# A minibinder against a HemN C-terminal domain-containing protein

The target is a HemN C-terminal domain-containing protein from Myxococcia.

Target sequence: MQVHTLGAPERRMLLEMLAGERAGEDMMRVGDRFGRSDIARRLCELDMSVWADDDHLELTWEGRWVAEILASHLVRSQHRDAA

Starting binder: MALLRAIDEIEREAEESGDYVAGVRALRELKRRFSPEDKEILRGIILAELPGRSPEAQRRQVRRALAA

Nothing here has been assayed: the structures and all effects on binding are a model's predictions.

## Binder helix 1 and target Trp65

The first mutant changes binder Glu11 to Tyr and Ala65 to Val. Glu11 lies against target Trp65 and Ile69, while Ala65, in helix 4, grazes target Trp61. With these edits, the parent sequence is predicted to be by far the better binder. The mutant cannot be placed reliably on the target. Both side chains grow, so crowding is plausible, but neither can be blamed alone.

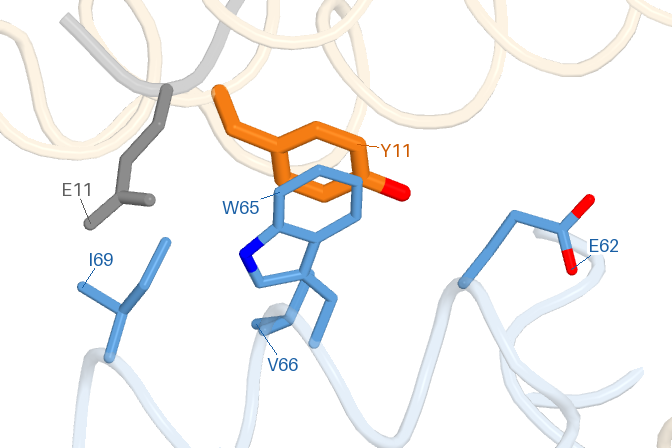
Binder Glu11 to Tyr near target Trp65 and Ile69, with the old side chain gray, the new one orange and target residues blue. These views use one predicted model apiece and draw its polar contacts as dashes; the text follows the consensus of the predictions, so the two can differ.

Next, the same Glu11 goes to Arg, along with Phe34 to Leu in a loop that makes no lasting target contact. For predicted binding, the pair is beneficial, and this becomes the parent sequence. Arg11 still rests on target Trp65 and Ile69, and Leu34 stays clear, while binder Glu49 loses its salt bridge to target Arg64. Arginine's long stem and flat cationic tip may suit a tryptophan, though Leu34 could contribute through the fold.

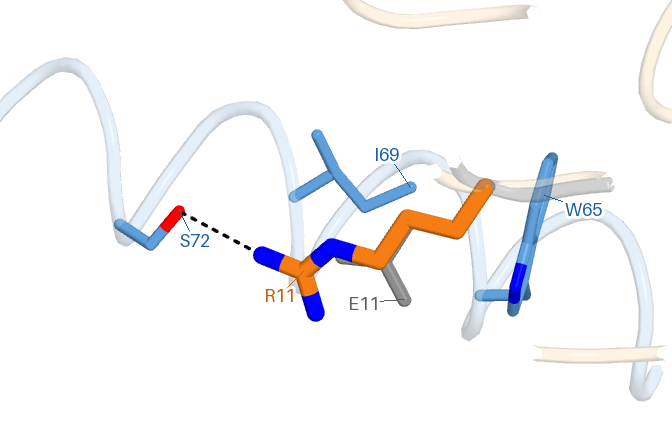
Binder Glu11 to Arg beside target Trp65, Ile69 and Ser72.

## Binder helix 2 and the target's nonpolar patches

At the start of helix 2, Tyr20 goes to Pro and Val21 to Ile. Tyr20 covers target Val66, Ile69 and Leu70, and Val21 meets target His4 and Leu46. The computed verdict is much worse binding. Pro20 reaches only Val66, and Ile21 moves over to target Leu6. Uncovering the nonpolar patch beneath the tyrosine is the likelier cost, although the edits are not separated.

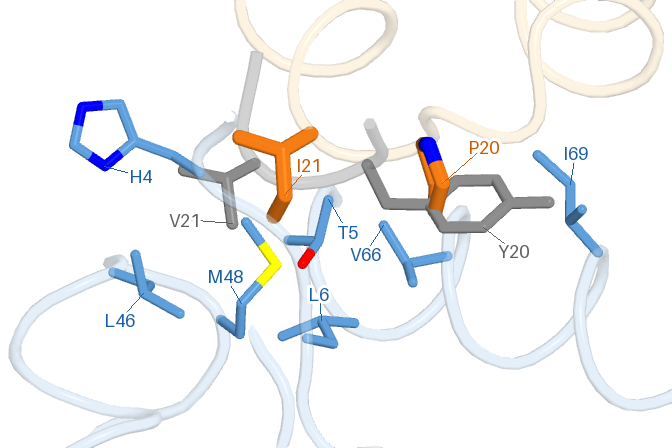
Binder Tyr20 to Pro and Val21 to Ile among target His4, Leu6, Leu46, Val66 and Ile69.

Val21 to Gln changes only the residue facing target His4 and Leu46. Once it is introduced, the modelled interaction is essentially unaltered, and the parent sequence stays. Gln21 keeps Leu46 but lets go of His4, and binder Ser54 gains a hydrogen bond to target Asp26. Position 21 seems to tolerate a neutral polar group.

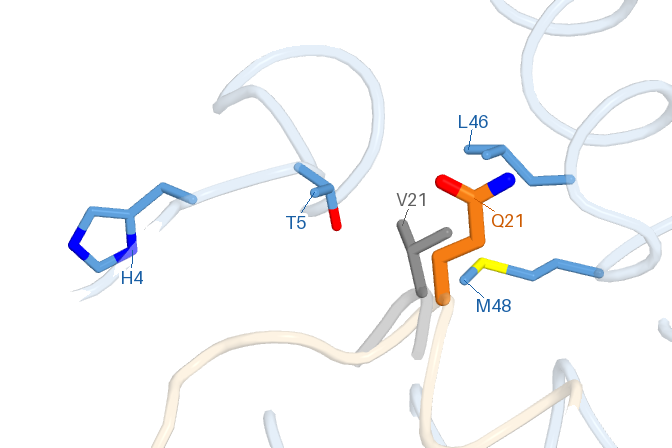
Binder Val21 to Gln near target His4, Thr5, Leu46 and Met48.

The next mutant pairs Leu27 to Phe with binder Arg64 to Tyr. Leu27 sits among target Trp61, Glu62 and Trp65; Arg64, in helix 4, touches target Val50 and forms a salt bridge with Glu58. Relative to the parent sequence, predicted binding is about unchanged, and neither edit is kept. Phe27 has the same neighbours, and Tyr64 retains Val50 while hydrogen bonding to Glu58. Each may be an adequate substitute, or a gain may mask a loss.

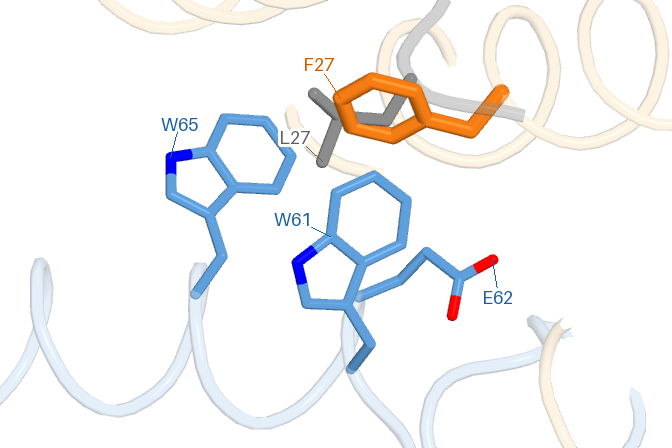
Binder Leu27 to Phe beside target Trp61, Glu62 and Trp65.

Val21, against target His4 and Leu46, now goes to Pro, and Ala57, which just brushes target Asp26 from helix 4, goes to Leu. This mutant is expected to outperform the parent sequence, and replaces it. Pro21 nestles among target Thr5, Leu6, Leu46 and Met48, and Leu57 leans on Asp26. Proline fits well in a helix's first turn, and leucine reaches further than alanine, so either could supply the gain.

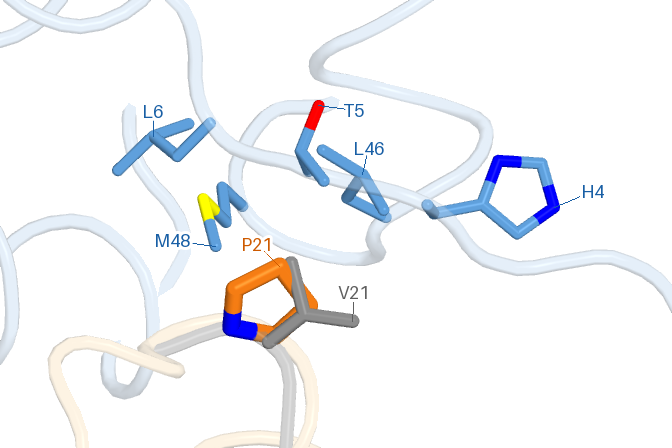
Binder Val21 to Pro among target His4, Thr5, Leu6, Leu46 and Met48.

## Around target Trp61 and Glu62

Leu27 to Phe returns, still facing target Trp61, Glu62 and Trp65, this time with Glu15 to Asp. Binder Glu15 contacts target Ile69 and His73 and hydrogen bonds to the latter. The combination is predicted to be highly detrimental. Phe27 keeps its neighbours, and Asp15 keeps the hydrogen bond but otherwise lies only against Ile69. Since Phe27 was tolerated earlier, suspicion falls on the shorter, less helix-friendly aspartate, though the accompanying edit and the parent sequence both differ.

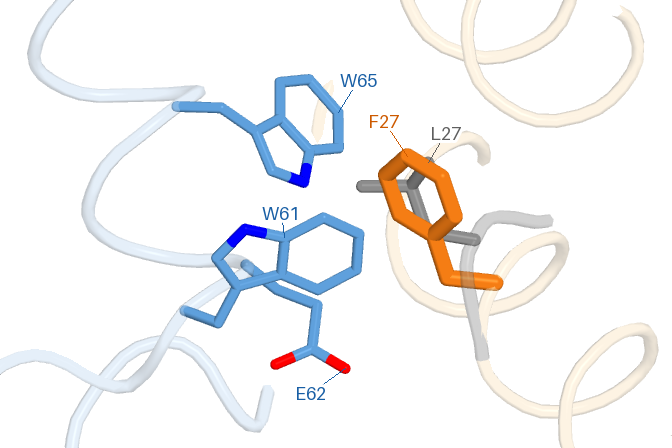
Binder Leu27 to Phe, shown with target Trp61, Glu62 and Trp65.

Another mutant takes Leu27 to Trp at that same site, and Ile7, which touches target Trp61, to Val. Binding in the model worsens sharply. Trp27 hydrogen bonds to target Glu62 but loses Trp65, Val7 scarcely reaches Trp61, and binder Arg28 loses close packing with target Asp47 and Glu62. The indole may be too bulky here, with the shortened residue 7 perhaps adding to the cost.

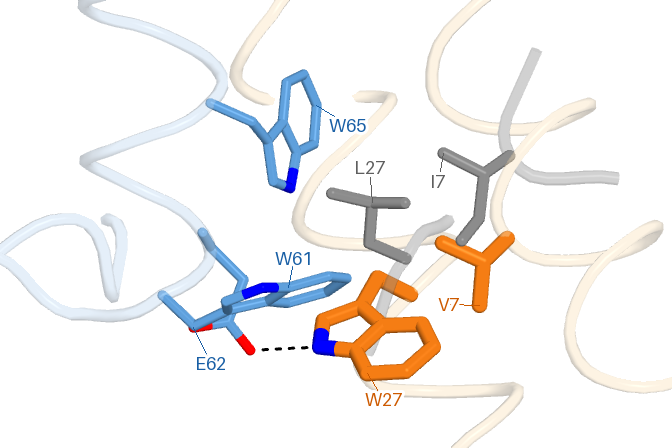
Binder Leu27 to Trp and Ile7 to Val around target Trp61, Glu62 and Trp65.

## The flanking contacts of helices 2 and 4

Pro21 goes to Asp and binder Arg64 to Glu. The proline lies among target Thr5, Leu6, Leu46 and Met48, and the arginine touches target Val50 and pairs with Glu58. With these in place, the predicted interaction weakens greatly. Asp21 holds only Thr5, with a hydrogen bond, and Glu64 hardly meets target Val50 and Thr60. Either edit could be responsible: one puts charge by a nonpolar patch, and the other replaces the partner of acidic Glu58 with another acid.

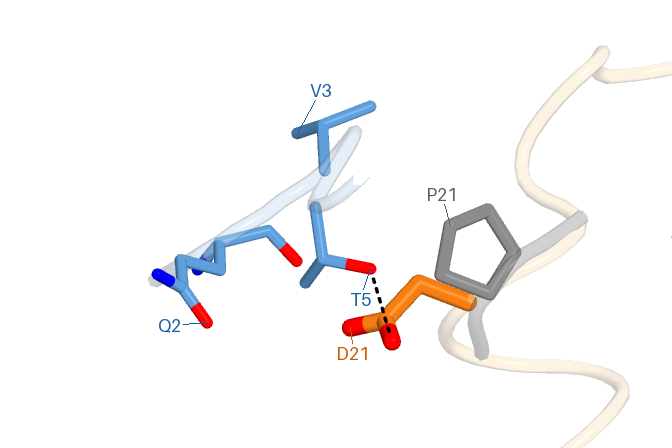
Binder Pro21 to Asp near target Gln2, Val3 and Thr5, with the old binder laid onto the new pose.

Ile10 to Ala and Tyr20 to Arg come together. Ile10 touches target Trp65, and Tyr20 spans target Leu6, Val66, Ile69 and Leu70. Against the parent sequence, computed binding deteriorates severely. No dependable arrangement of the complex emerges. Both edits remove hydrophobic cover, a likely cause, but their shares are unknown.

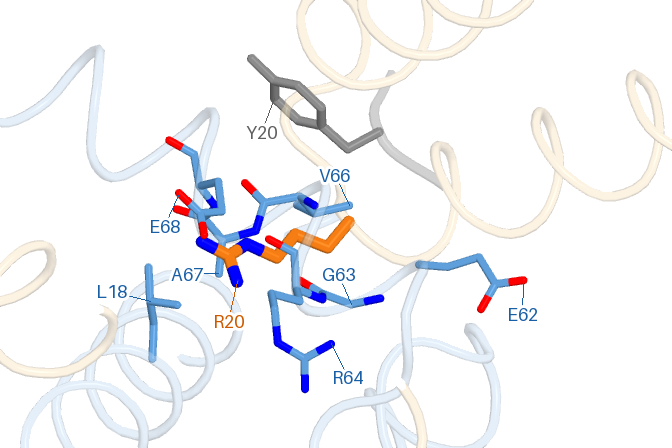
Binder Tyr20 to Arg near target Glu62, Val66 and Glu68, with the mutant laid onto the earlier design's pose.

Arg59 to Glu reverses a charge in helix 4 that has no persistent target partner. The mutant is predicted to roughly match the parent sequence, which is retained. Glu59 also makes no contact, although binder Leu50 now meets target Arg64. Charge probably matters little at this spot.

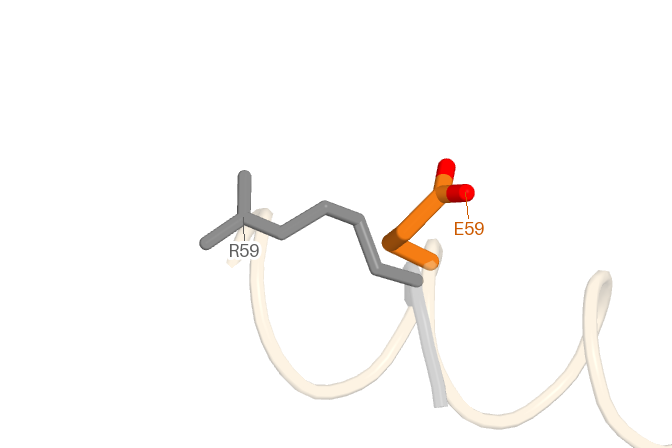
Binder Arg59 to Glu, with no target residue near enough to draw.

## Target Asp47, Glu62 and Arg64

Lys31 to Thr replaces a helix 2 residue that lies against target Trp61 and forms a salt bridge with Glu62. As far as modelled binding goes, the edit is beneficial, and it enters the parent sequence. Thr31 makes no lasting contact. Elsewhere, binder Asp19 picks up target His4 and binder Ala65 meets Trp61, while other contacts lapse, including binder Ile7 with Trp61. These exchanges do not clearly explain the gain, but the lysine's salt bridge appears dispensable.

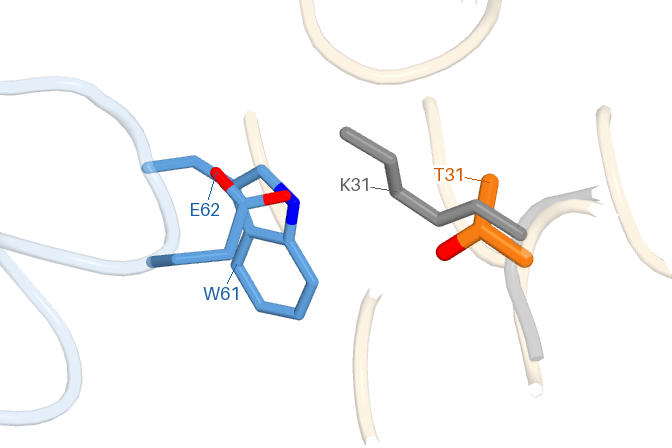
Binder Lys31 to Thr near target Trp61 and Glu62.

Gly18 to Ser is combined with Arg28 to Leu. Gly18, in a loop, skims target His4, Thr5 and Leu6; Arg28 forms salt bridges with target Asp47 and Glu62. The predicted verdict is far poorer binding. The model finds no trustworthy placement. Leucine cannot compensate those carboxylates, though losing the loop's flexible glycine could also matter.

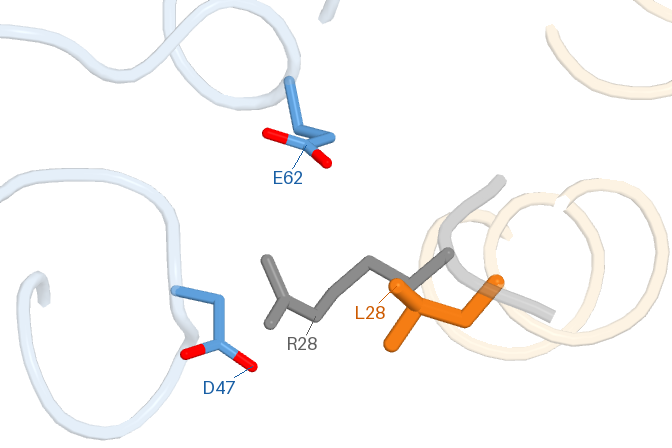
Binder Arg28 to Leu by target Asp47 and Glu62, with the mutant laid onto the earlier design's pose.

Glu49 to Asp shortens a helix 3 residue that now only grazes target Arg64. Once it is made, the computed interaction weakens dramatically. Asp49 is out of contact and the binder settles differently: its Leu42 leaves target Trp61, and its Arg43 comes close to the like-charged target Arg64. So faint an original contact hardly explains this; aspartate's poorer fit in a helix may contribute.

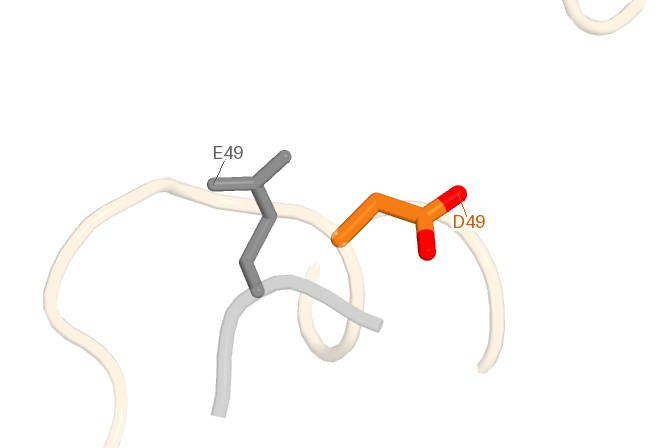
Binder Glu49 to Asp, with the old binder laid onto the new pose and no target residue near enough to draw.

Arg28 to His is a lone edit of the residue bridging target Asp47 and Glu62. Relative to the parent sequence, predicted binding deteriorates steeply. His28 hydrogen bonds to Glu62, but the salt bridges are gone. The binder repositions, and its Arg53 loses hydrogen bonds to the backbone of target Glu21 and Glu25. Histidine, like leucine, probably lacks the reach and charge this site needs.

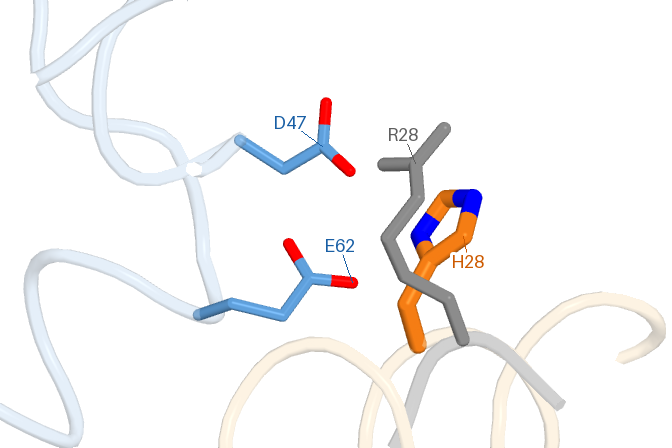
Binder Arg28 to His beside target Asp47 and Glu62.

## Binder helices 2 and 3 beside the tryptophans

Gly23 to Tyr puts a ring where helix 2 only skirts target Trp65. The parent sequence is expected to remain the better binder, by a clear but moderate margin. Tyr23 reaches target Trp65 and Val66, yet binder Ile10 loses Trp65 and Glu15 loses its hydrogen bond to target His73. The ring seems to gain its contacts by displacing helix 1.

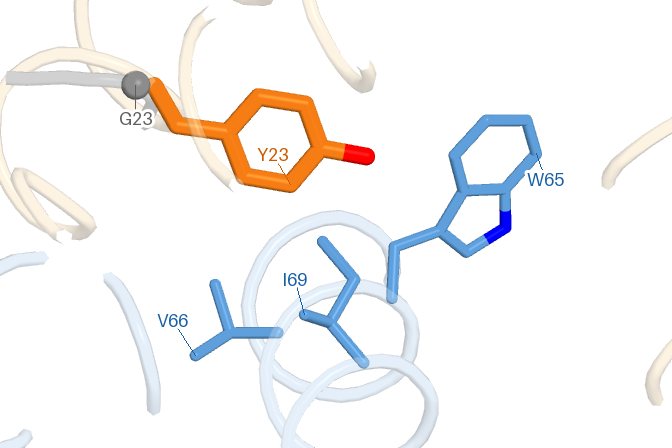
Binder Gly23 to Tyr against target Trp65, Val66 and Ile69.

Glu49, still glancing off target Arg64, goes to Asp again, now with Glu56 to Ala at a helix 4 position that has no regular target contact. For predicted binding, the pair is strongly detrimental. Neither new residue engages the target. The binder again moves, bringing its Lys39 and Arg43 to target Trp61 and breaking Arg53's hydrogen bonds to the target backbone. Asp49 alone did similar damage, so it is probably sufficient, and Ala56 offers no rescue.

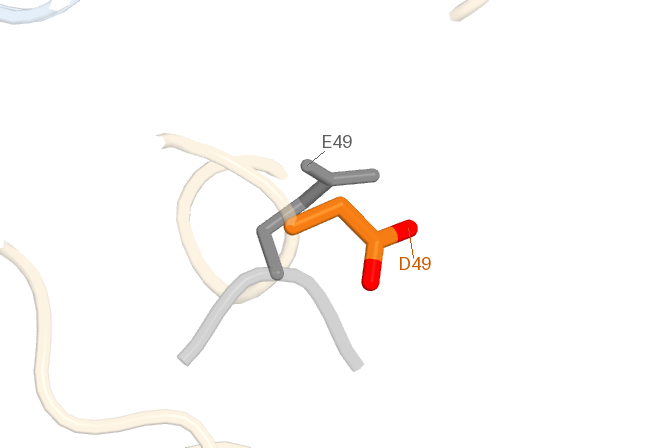
Binder Glu49 to Asp in the double mutant, with the old binder laid onto the new pose and no target residue near enough to draw.

## What the target wants

The best design overall carries Glu11 to Arg, Val21 to Pro, Lys31 to Thr, Phe34 to Leu and Ala57 to Leu. It is predicted to bind far better than the starting binder, with a confidently modelled interface.

Final binder: MALLRAIDEIRREAEESGDYPAGVRALRELTRRLSPEDKEILRGIILAELPGRSPELQRRQVRRALAA

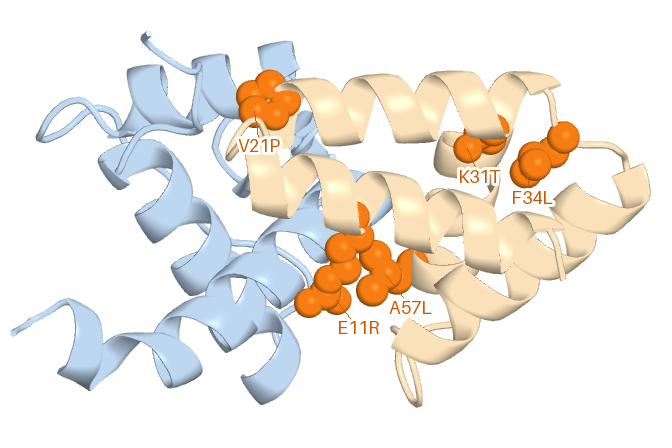
The whole final complex, with the target pale blue, the binder pale orange and side chains that differ from the start as orange spheres.

The predictions favor hydrophobic cover along the target's helical face: binder Tyr20 over Val66, Ile69 and Leu70, Leu27 between Trp61 and Trp65, Ile10 on Trp65, and Leu42 and Ile46 on Trp61. Binder Arg11 lies over Trp65 and Ile69, and Glu15 reaches His73. A compact Pro21 suits target Leu46 and Met48, and Leu57 meets target Asp26, although these two were only tested together.

The target's acidic sites favor long, positive side chains. The clearest case is binder Arg28 at Asp47 and Glu62. Binder Arg53 holds Asp26 and the nearby backbone, while binder Arg60 and Arg64 pair with Glu58, where a hydrogen-bonding tyrosine at 64 may also serve. Not every salt bridge helps, since position 31 does better with threonine than lysine.

On single edits, the predictions argue against histidine at binder position 28, aspartate at 49 and a large ring at 23. On the weaker evidence of paired edits, they also argue against removing Tyr20, shortening Glu15, placing tryptophan at 27, and putting acids at 21 or 64.